User: A phenylalanine on a target helix, with nonpolar and acidic neighbours, marks this site on the tRNA threonylcarbamoyladenosine biosynthesis protein TsaE from Candidatus Cloacimonadota.

Target: MTLTFELDSLEDTAAFARKLQPLLKRGDVICLSGDLGSGKTTFVQALGQALGIQEDIDSPSFVMLKEYHSGRLPLYHLDLYRIREPHELMDLGLFDIIENGVTAIEWPQIAEQLFPYQTLSLHFEYDGESRKLKVQGEEEYLVILKEYIQNKEI

Starting minibinder, 67 residues: MKRDEVKEKLQNFVDKHPEYKEAVEKVYDMSQEELNKTIKKIPDPDVRRLFKLLGYAALFFKILEEQ

Backbone model:
């Protein structure tokens, strides 16, 4: 099952993150895909705000991992763009990260090939006119998120 | 999580959930497909999530050993 959302504003992204946040538990993995500028980091910022994180959230970039502990759950923000070999995931301590909080992974492709453990997959598309979010994942989460779309009418 | 920690955590999992003892005993011999089928059979979402994490960690360490 794939859900499609229209995210035409920062408020739309924030509202989606606020609906998702209460569903999240330690061990949840959110994979984020899409081109540069498609909304991945903006979503992580919105999720952090919904979790009550007080720190400024920015792209991990060279450091590959940033941790935020001031909210309801620890948030781990990974950027795997530069990872080329499976052993580098072990060097990061990926399984410890996943065990201890909610993990948001940008550029998840190498992890998905070796470790298809994900709670949600969020694919961000921007065609120059509209921004779309395609959501796949565990049915429990999708059922609730689908209700959010239906309740956002008007 | 290191290799020895995975084994310890799997043993703790069996101690708390003895109904999955056979699945844990076979986890290092499962294919990814077999692991996914076993995970889907676990009705309690918290138990399923923990077994999924430990099972994929075991599989990942097995793959590294084979290189």
């Amino acid at each position: 099952m794939t859900l499609t959302f229209e995210l035409d504003s920062l408020e739309d992204t924030a509202a989606f993150a606020r609906k998702l946040q209460p569903l999240l538990k330690r061990g949840d993995v959110i994979c984020l895909s899409g081109d540069l500028g498609s909304g991945k980091t903006t979503f992580v910022q919105a999720l952090g705000q919904a979790l009550g994180i007080q720190e400024d959230i920015d792209s991990p970039s060279f450091v590959m991992l940033k941790e935020y502990h001031s909210g309801r759950l620890p948030l781990y923000h990974l950027d795997l763009y530069r990872i080329r070999e499976p052993h580098e995931l072990m060097d990061l301590g990926l399984f410890d990260i996943i065990e201890n909080g909610v993990t948001a992974i940008e550029w998840p492709q190498i992890a998905e090939q070796l470790f298809p453990y994900q709670t949600l997959s969020l694919h961000f598309e921007y065609d120059g006119e509209s921004r779309k979010l395609k959501v796949q994942g565990e049915e429990e989460y999708l059922v609730i998120l689908k209700e959010y779309i239906q309740n956002k009418e008007i | 999580m290191k290799r020895d920690e995975v084994k310890e955590k799997l043993q703790n999992f069996v101690d708390k959930h003895p109904e999955y003892k056979e699945a844990v005993e076979k986890v290092y011999d499962m294919s990814q497909e077999e692991l996914n089928k076993t995970i889907k059979k676990i009705p309690d979402p918290d138990v399923r999530r923990l077994f999924k994490l430990l099972g994929y960690a075991a599989l990942f360490f097995k793959i590294l050993e084979e290189q």

How should I read the comparisons between its mutants?

Reply: Every structure and change in binding here is a computational prediction, not an observation. Each mutant is made from the reference, meaning the best design so far, and compared with it. Mutations are always in the binder.

User: Categorise L53R: affinity-enhancing, affinity-reducing, or affinity-neutral.

Reply: Affinity-reducing, by prediction. L53, on binder helix 4, rests against target I98, E99 and Y117. Arginine has no reliable modelled placement, but a long, charged side chain plausibly suits this partly nonpolar spot poorly, even with a glutamate nearby.

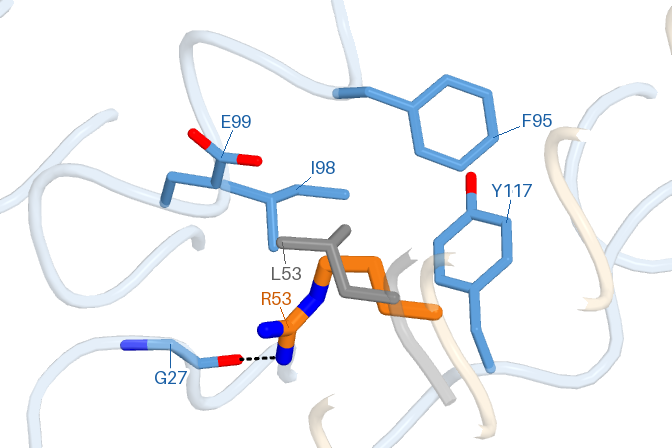
L53R is shown with the old side chain in gray, the new one in orange, and target residues including F95, I98, E99 and Y117 in blue. Each close-up shows one of several predicted models, with close polar atoms joined by dashes; the description keeps to bonds found in a majority of the models.

User: Which better describes the L53V mutant: a stronger binder than the reference, or a weaker one?

Reply: Neither; it is predicted to bind equivalently, so leucine stays. Valine's contacts are uncertain, though a smaller aliphatic group may preserve enough of the packing against target I98 and Y117.

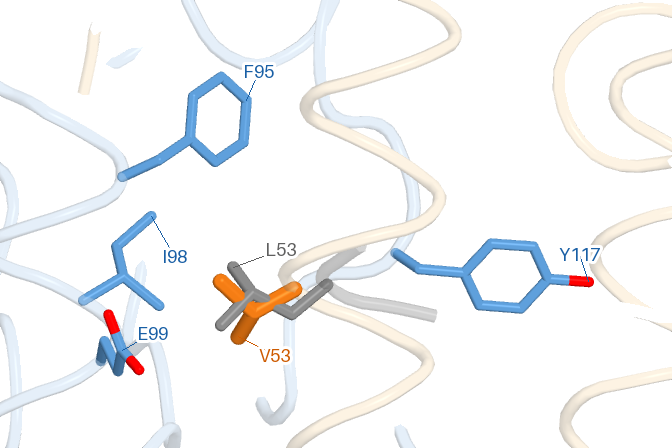
L53V is shown with target F95, I98, E99 and Y117.

User: Suppose L53K is introduced. What happens to binding?

Reply: It is expected to weaken. Lysine cannot be placed with confidence, but like arginine it puts a charge where leucine offers only hydrocarbon, which may be the shared cost.

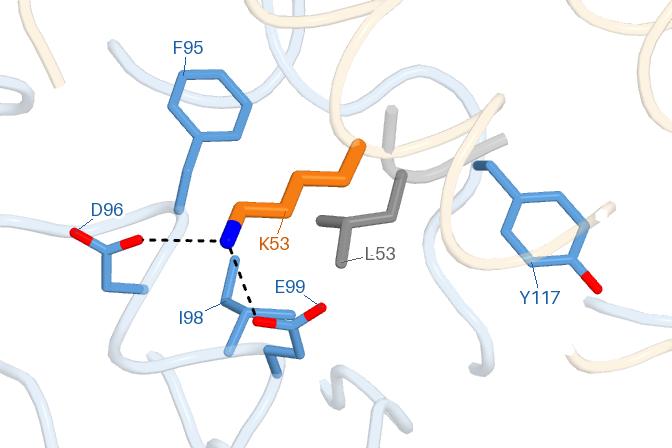
L53K appears beside target F95, D96, I98, E99 and Y117.

User: Tell me whether L53Y leaves binding better or worse than the reference.

Reply: Worse, as modelled. The ring's position is unresolved. Since tyrosine is uncharged, size or shape probably matters too, and a compact aliphatic residue seems to fit best.

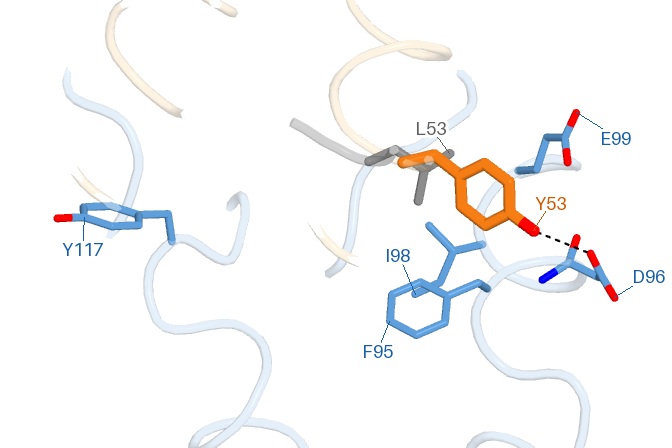
L53Y is drawn with target F95, D96, I98, E99 and Y117.

User: How would you categorise the effect of A57L with F60I on affinity?

Reply: Predicted to be affinity-reducing. On binder helix 4, A57 meets target F95, while F60 spreads across target P86, L89, M90, F95 and L114. Neither replacement has a dependable pose. Leucine might crowd the interface, or isoleucine might cover less than the ring does, but their effects cannot be separated.

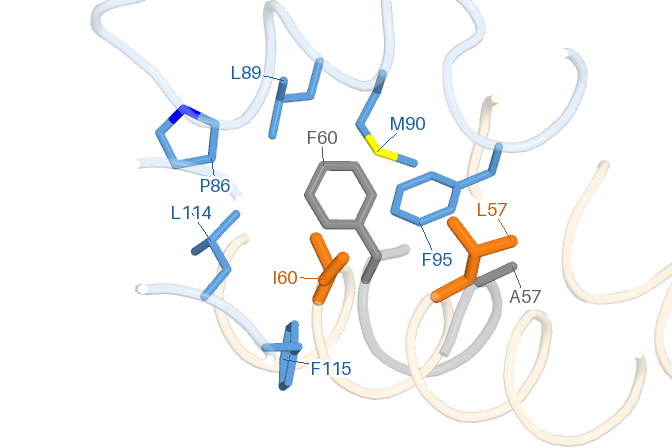
A57L and F60I are shown with target P86, L89, M90, F95, L114 and F115.

User: Is the R49D mutant a stronger binder or a weaker one?

Reply: A weaker one, by prediction. R49, on binder helix 4, lies against target G27 and forms a salt bridge with D28, despite the target's positive K25 nearby. Aspartate's placement is unclear, but it presumably trades that bridge for repulsion.

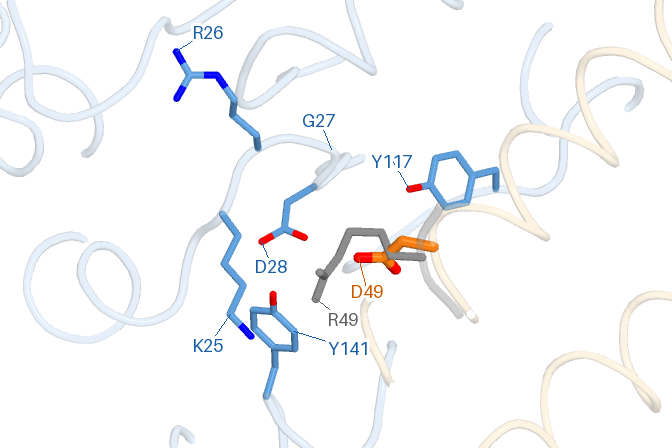
R49D is overlaid on the reference pose, with target K25, G27, D28 and Y117.

User: What happens if R49A and F60D go in together?

Reply: Binding is expected to weaken. Alanine cannot form the bridge to target D28, and aspartate replaces the ring on the target's hydrophobic patch around M90 and F95 with a charge. Either could be costly, and neither new residue is reliably positioned.

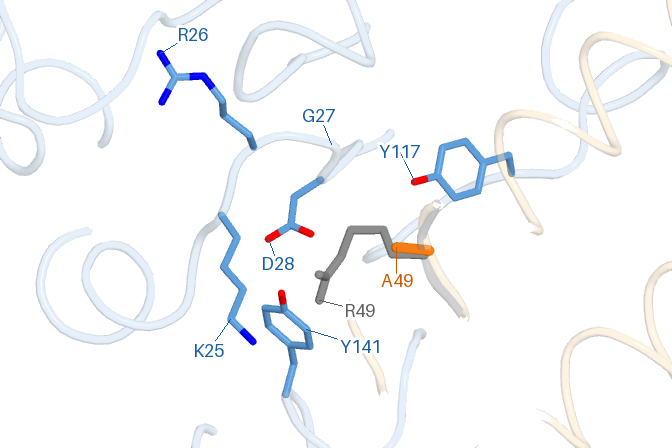
R49A is superimposed on the reference pose, with target K25, G27, D28 and Y117.

User: Does E5F with A57E leave binding better or worse?

Reply: Neither; computed binding looks about equal, and the pair is not kept. E5, on binder helix 1, sits near the like-charged target D96, and binder A57 touches target F95. Relief of repulsion might offset an awkward new charge, or both changes might matter little. The new contacts are too uncertain to say.

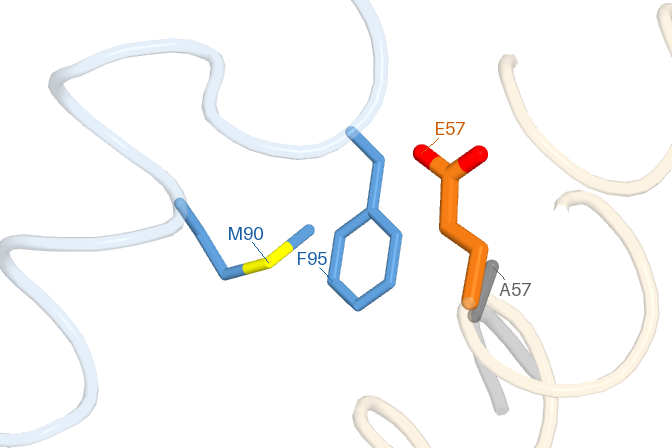
A57E is shown with target M90 and F95.

User: Categorise E5L alone: enhancing, reducing, or neutral for affinity.

Reply: Affinity-neutral in the prediction, so glutamate stays. Leucine has no well-defined pose, but it removes the negative charge near target D96, suggesting that this repulsion costs little.

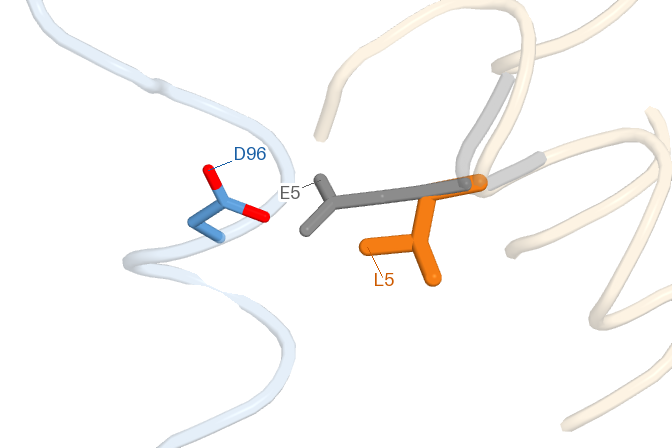
E5L appears with target D96.

User: Which describes Q32L, a stronger binder or a weaker one?

Reply: Neither; modelled binding is equivalent, and the reference stands. At this position on binder helix 3, glutamine and leucine both lean on target P116, so the added hydrophobicity apparently buys nothing.

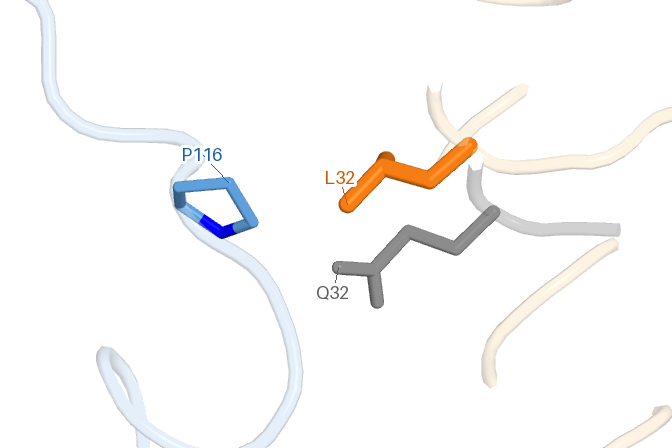
Q32L is drawn with target P116.

User: Suppose the binder carries F60Y. What happens?

Reply: Little change is predicted, and phenylalanine is retained. Tyrosine's contacts are not established, but its ring could cover the same target patch around L89, M90 and F95, with the hydroxyl tolerated.

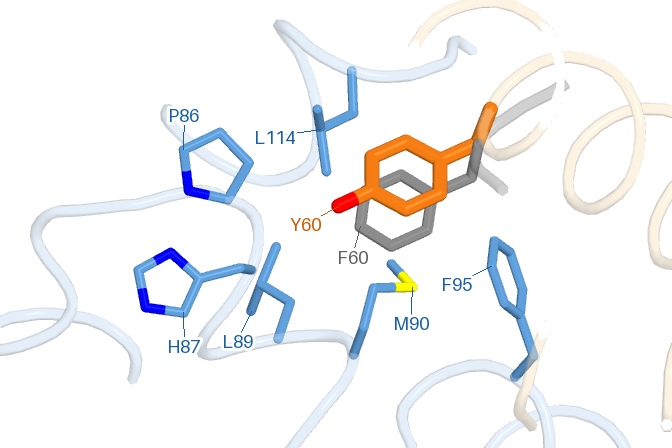
F60Y is shown with target P86, H87, L89, M90, F95 and L114.

User: Tell me whether K52E makes binding better or worse.

Reply: Worse, by prediction. K52, on binder helix 4, lies along target Y117 and pairs with target E138. Glutamate cannot be located reliably, but reversing the charge probably turns that attraction into repulsion.

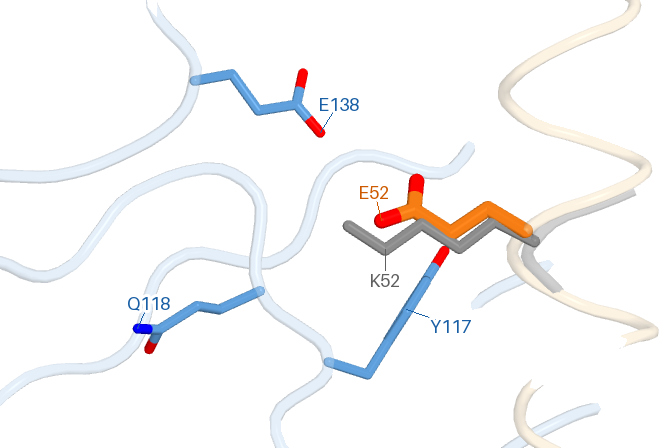
K52E appears beside target Y117, Q118 and E138.

User: Which affinity category fits F60L with L64I?

Reply: Affinity-neutral, as computed, so the starting design remains the reference. Binder L60 keeps target P86, M90 and F95, loses L89 and L114, and gains F115. Further along helix 4, L64 only grazes target M90, whereas I64 meets P86, H87 and M90. Binder Y56 also gains a hydrogen bond to the target's P116 backbone. Gains and losses may cancel.

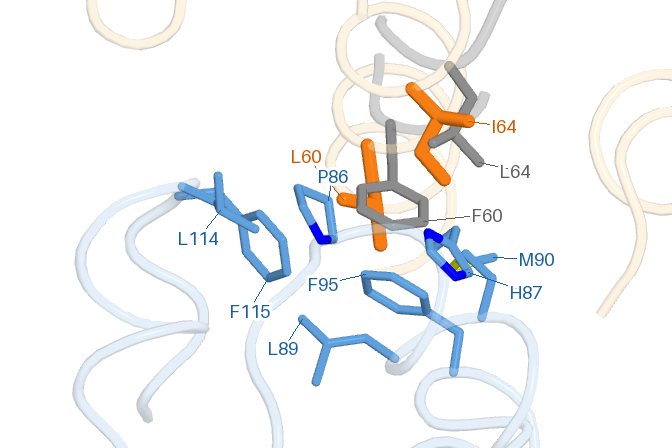
F60L and L64I are shown with target P86, H87, L89, M90, F95, L114 and F115.

User: Is the I63F mutant stronger or weaker than the reference?

Reply: A stronger binder, by prediction, and it becomes the reference. I63, on binder helix 4, makes no consistent contact with the target, while phenylalanine reaches target P86 and L114. The larger ring probably helps by burying more of the nonpolar patch beside binder F60.

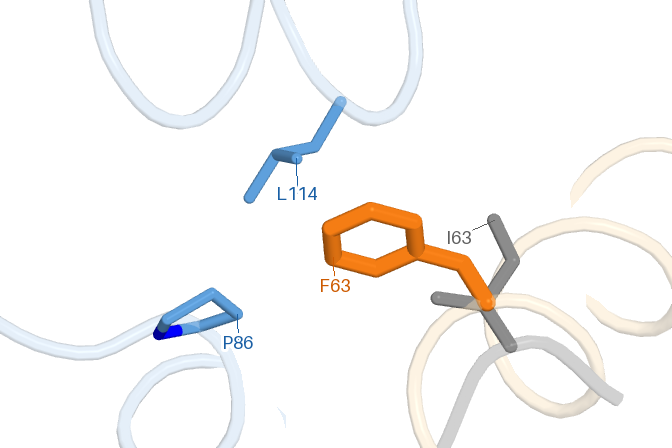
I63F is drawn with target P86 and L114.

User: Suppose A57W is added to that reference. What happens to binding?

Reply: It is expected to weaken, so alanine stays. Its methyl group already reaches target F95, and tryptophan, whose pose is uncertain, may be too bulky. That fits the loss in the mutant containing A57L, although the neutral one containing A57E suggests that alanine is not the only option.

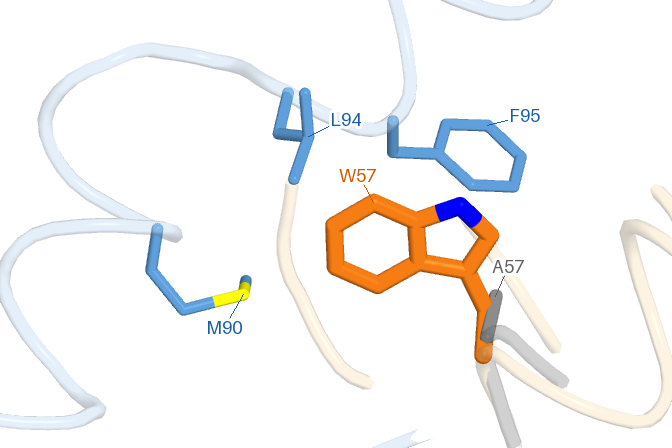
A57W appears with target M90, L94 and F95.

User: Does K52Q leave binding better or worse?

Reply: Worse, as modelled. Glutamine still touches target Y117, but loses the salt bridge to target E138 and the hydrogen bond that lysine makes to the Y117 backbone in this reference. Binder R49 leaves target K25 and pairs with E138, apparently without making up the loss. Taken with K52E, this suggests that lysine's charged tip matters.

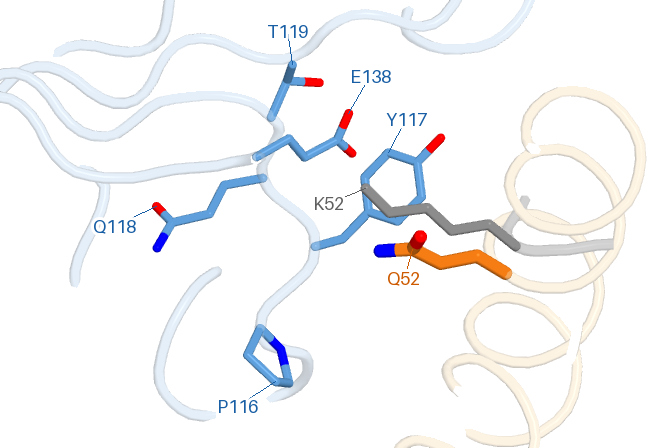
K52Q is shown with target P116, Y117, Q118, T119 and E138.

User: Categorise F61N by its effect on affinity.

Reply: Predicted to be affinity-enhancing, so it joins I63F in the reference. F61, on binder helix 4, presses against target M90, which asparagine only brushes, while binder Y56 gains contact with target F95. Removing the ring may let the helix settle differently, but the contacts at position 61 alone do not explain the gain.

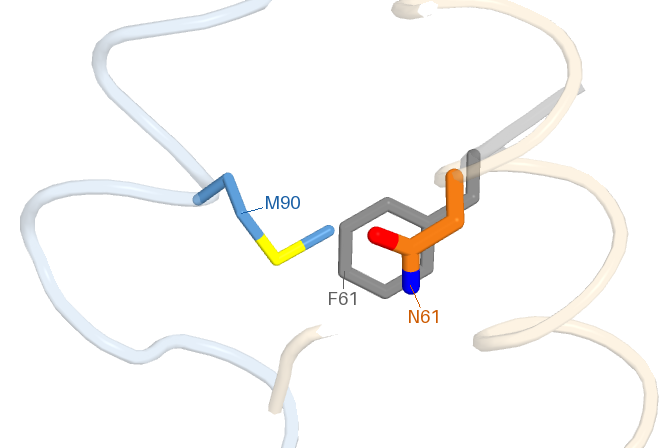
F61N is drawn with target M90.

User: Do Q11E and L50R together give a stronger binder or a weaker one?

Reply: A stronger one, by prediction, and both are carried forward. Position 11, on binder helix 1, has no lasting target contact before or after. L50 on helix 4 has none either, but arginine forms a salt bridge with target E99. Meanwhile, binder L53 loses contact with target F95, and binder F60 with target L114. The bridge is a plausible contributor, but neither mutation is tested alone.

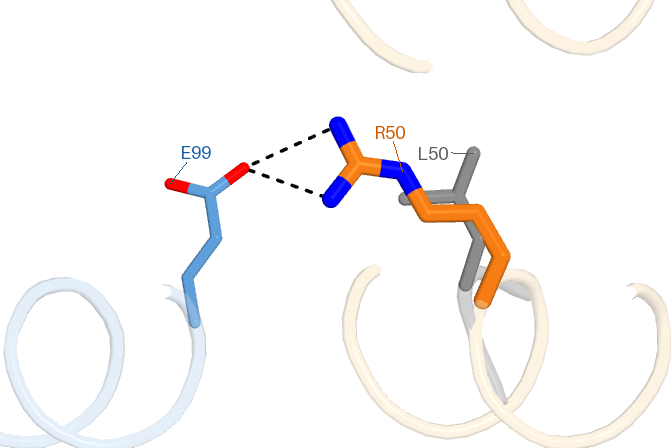
L50R is shown with target E99.

User: Which design is best overall?

Reply: The one carrying Q11E, L50R, F61N and I63F. It is predicted to bind far better than the starting design, with a confidently modelled interface.

Its sequence: MKRDEVKEKLENFVDKHPEYKEAVEKVYDMSQEELNKTIKKIPDPDVRRRFKLLGYAALFNKFLEEQ

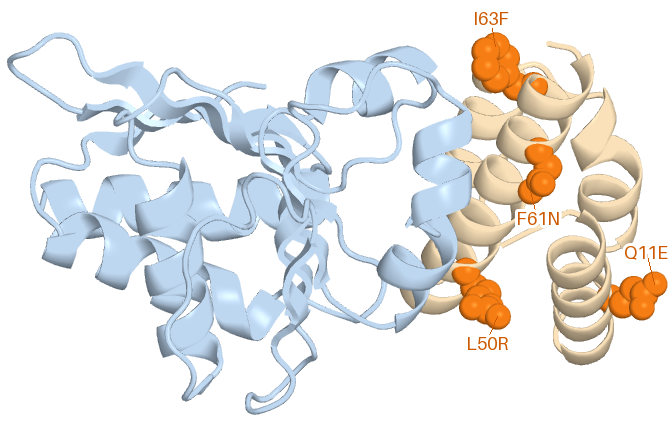
The whole final complex has the target in pale blue, the binder in pale orange, and side chains that differ from the start as orange spheres.

User: What does this target want from a binder?

Reply: The predictions favor a helix with a nonpolar face and well-matched charges beside it. Binder Y56, A57 and F60 gather around target F95, L53 covers target I98 and Y117, and F63 and L64 extend the face to target P86. Position 53 suits a compact aliphatic side chain, 57 is safest small, and 63 does better with phenylalanine than isoleucine. Position 60 suits a large, mostly nonpolar group, accepting tyrosine, or leucine alongside L64I. More hydrophobicity is not always favored: leucine adds nothing at 5 or 32, and asparagine outperforms phenylalanine at 61.

Around that face, the predictions favor positive side chains opposite the target's glutamates. Binder K52 with target E138 is the best-supported pair. In the final model, binder K9 and R50 also pair with target E99, and binder R48 with target E140. The changes to avoid are a positive charge or tyrosine at 53, tryptophan at 57, aspartate at 49, and loss of the positive charge at 52. Isoleucine and aspartate at 60 are suspect too, though each appears only alongside another mutation.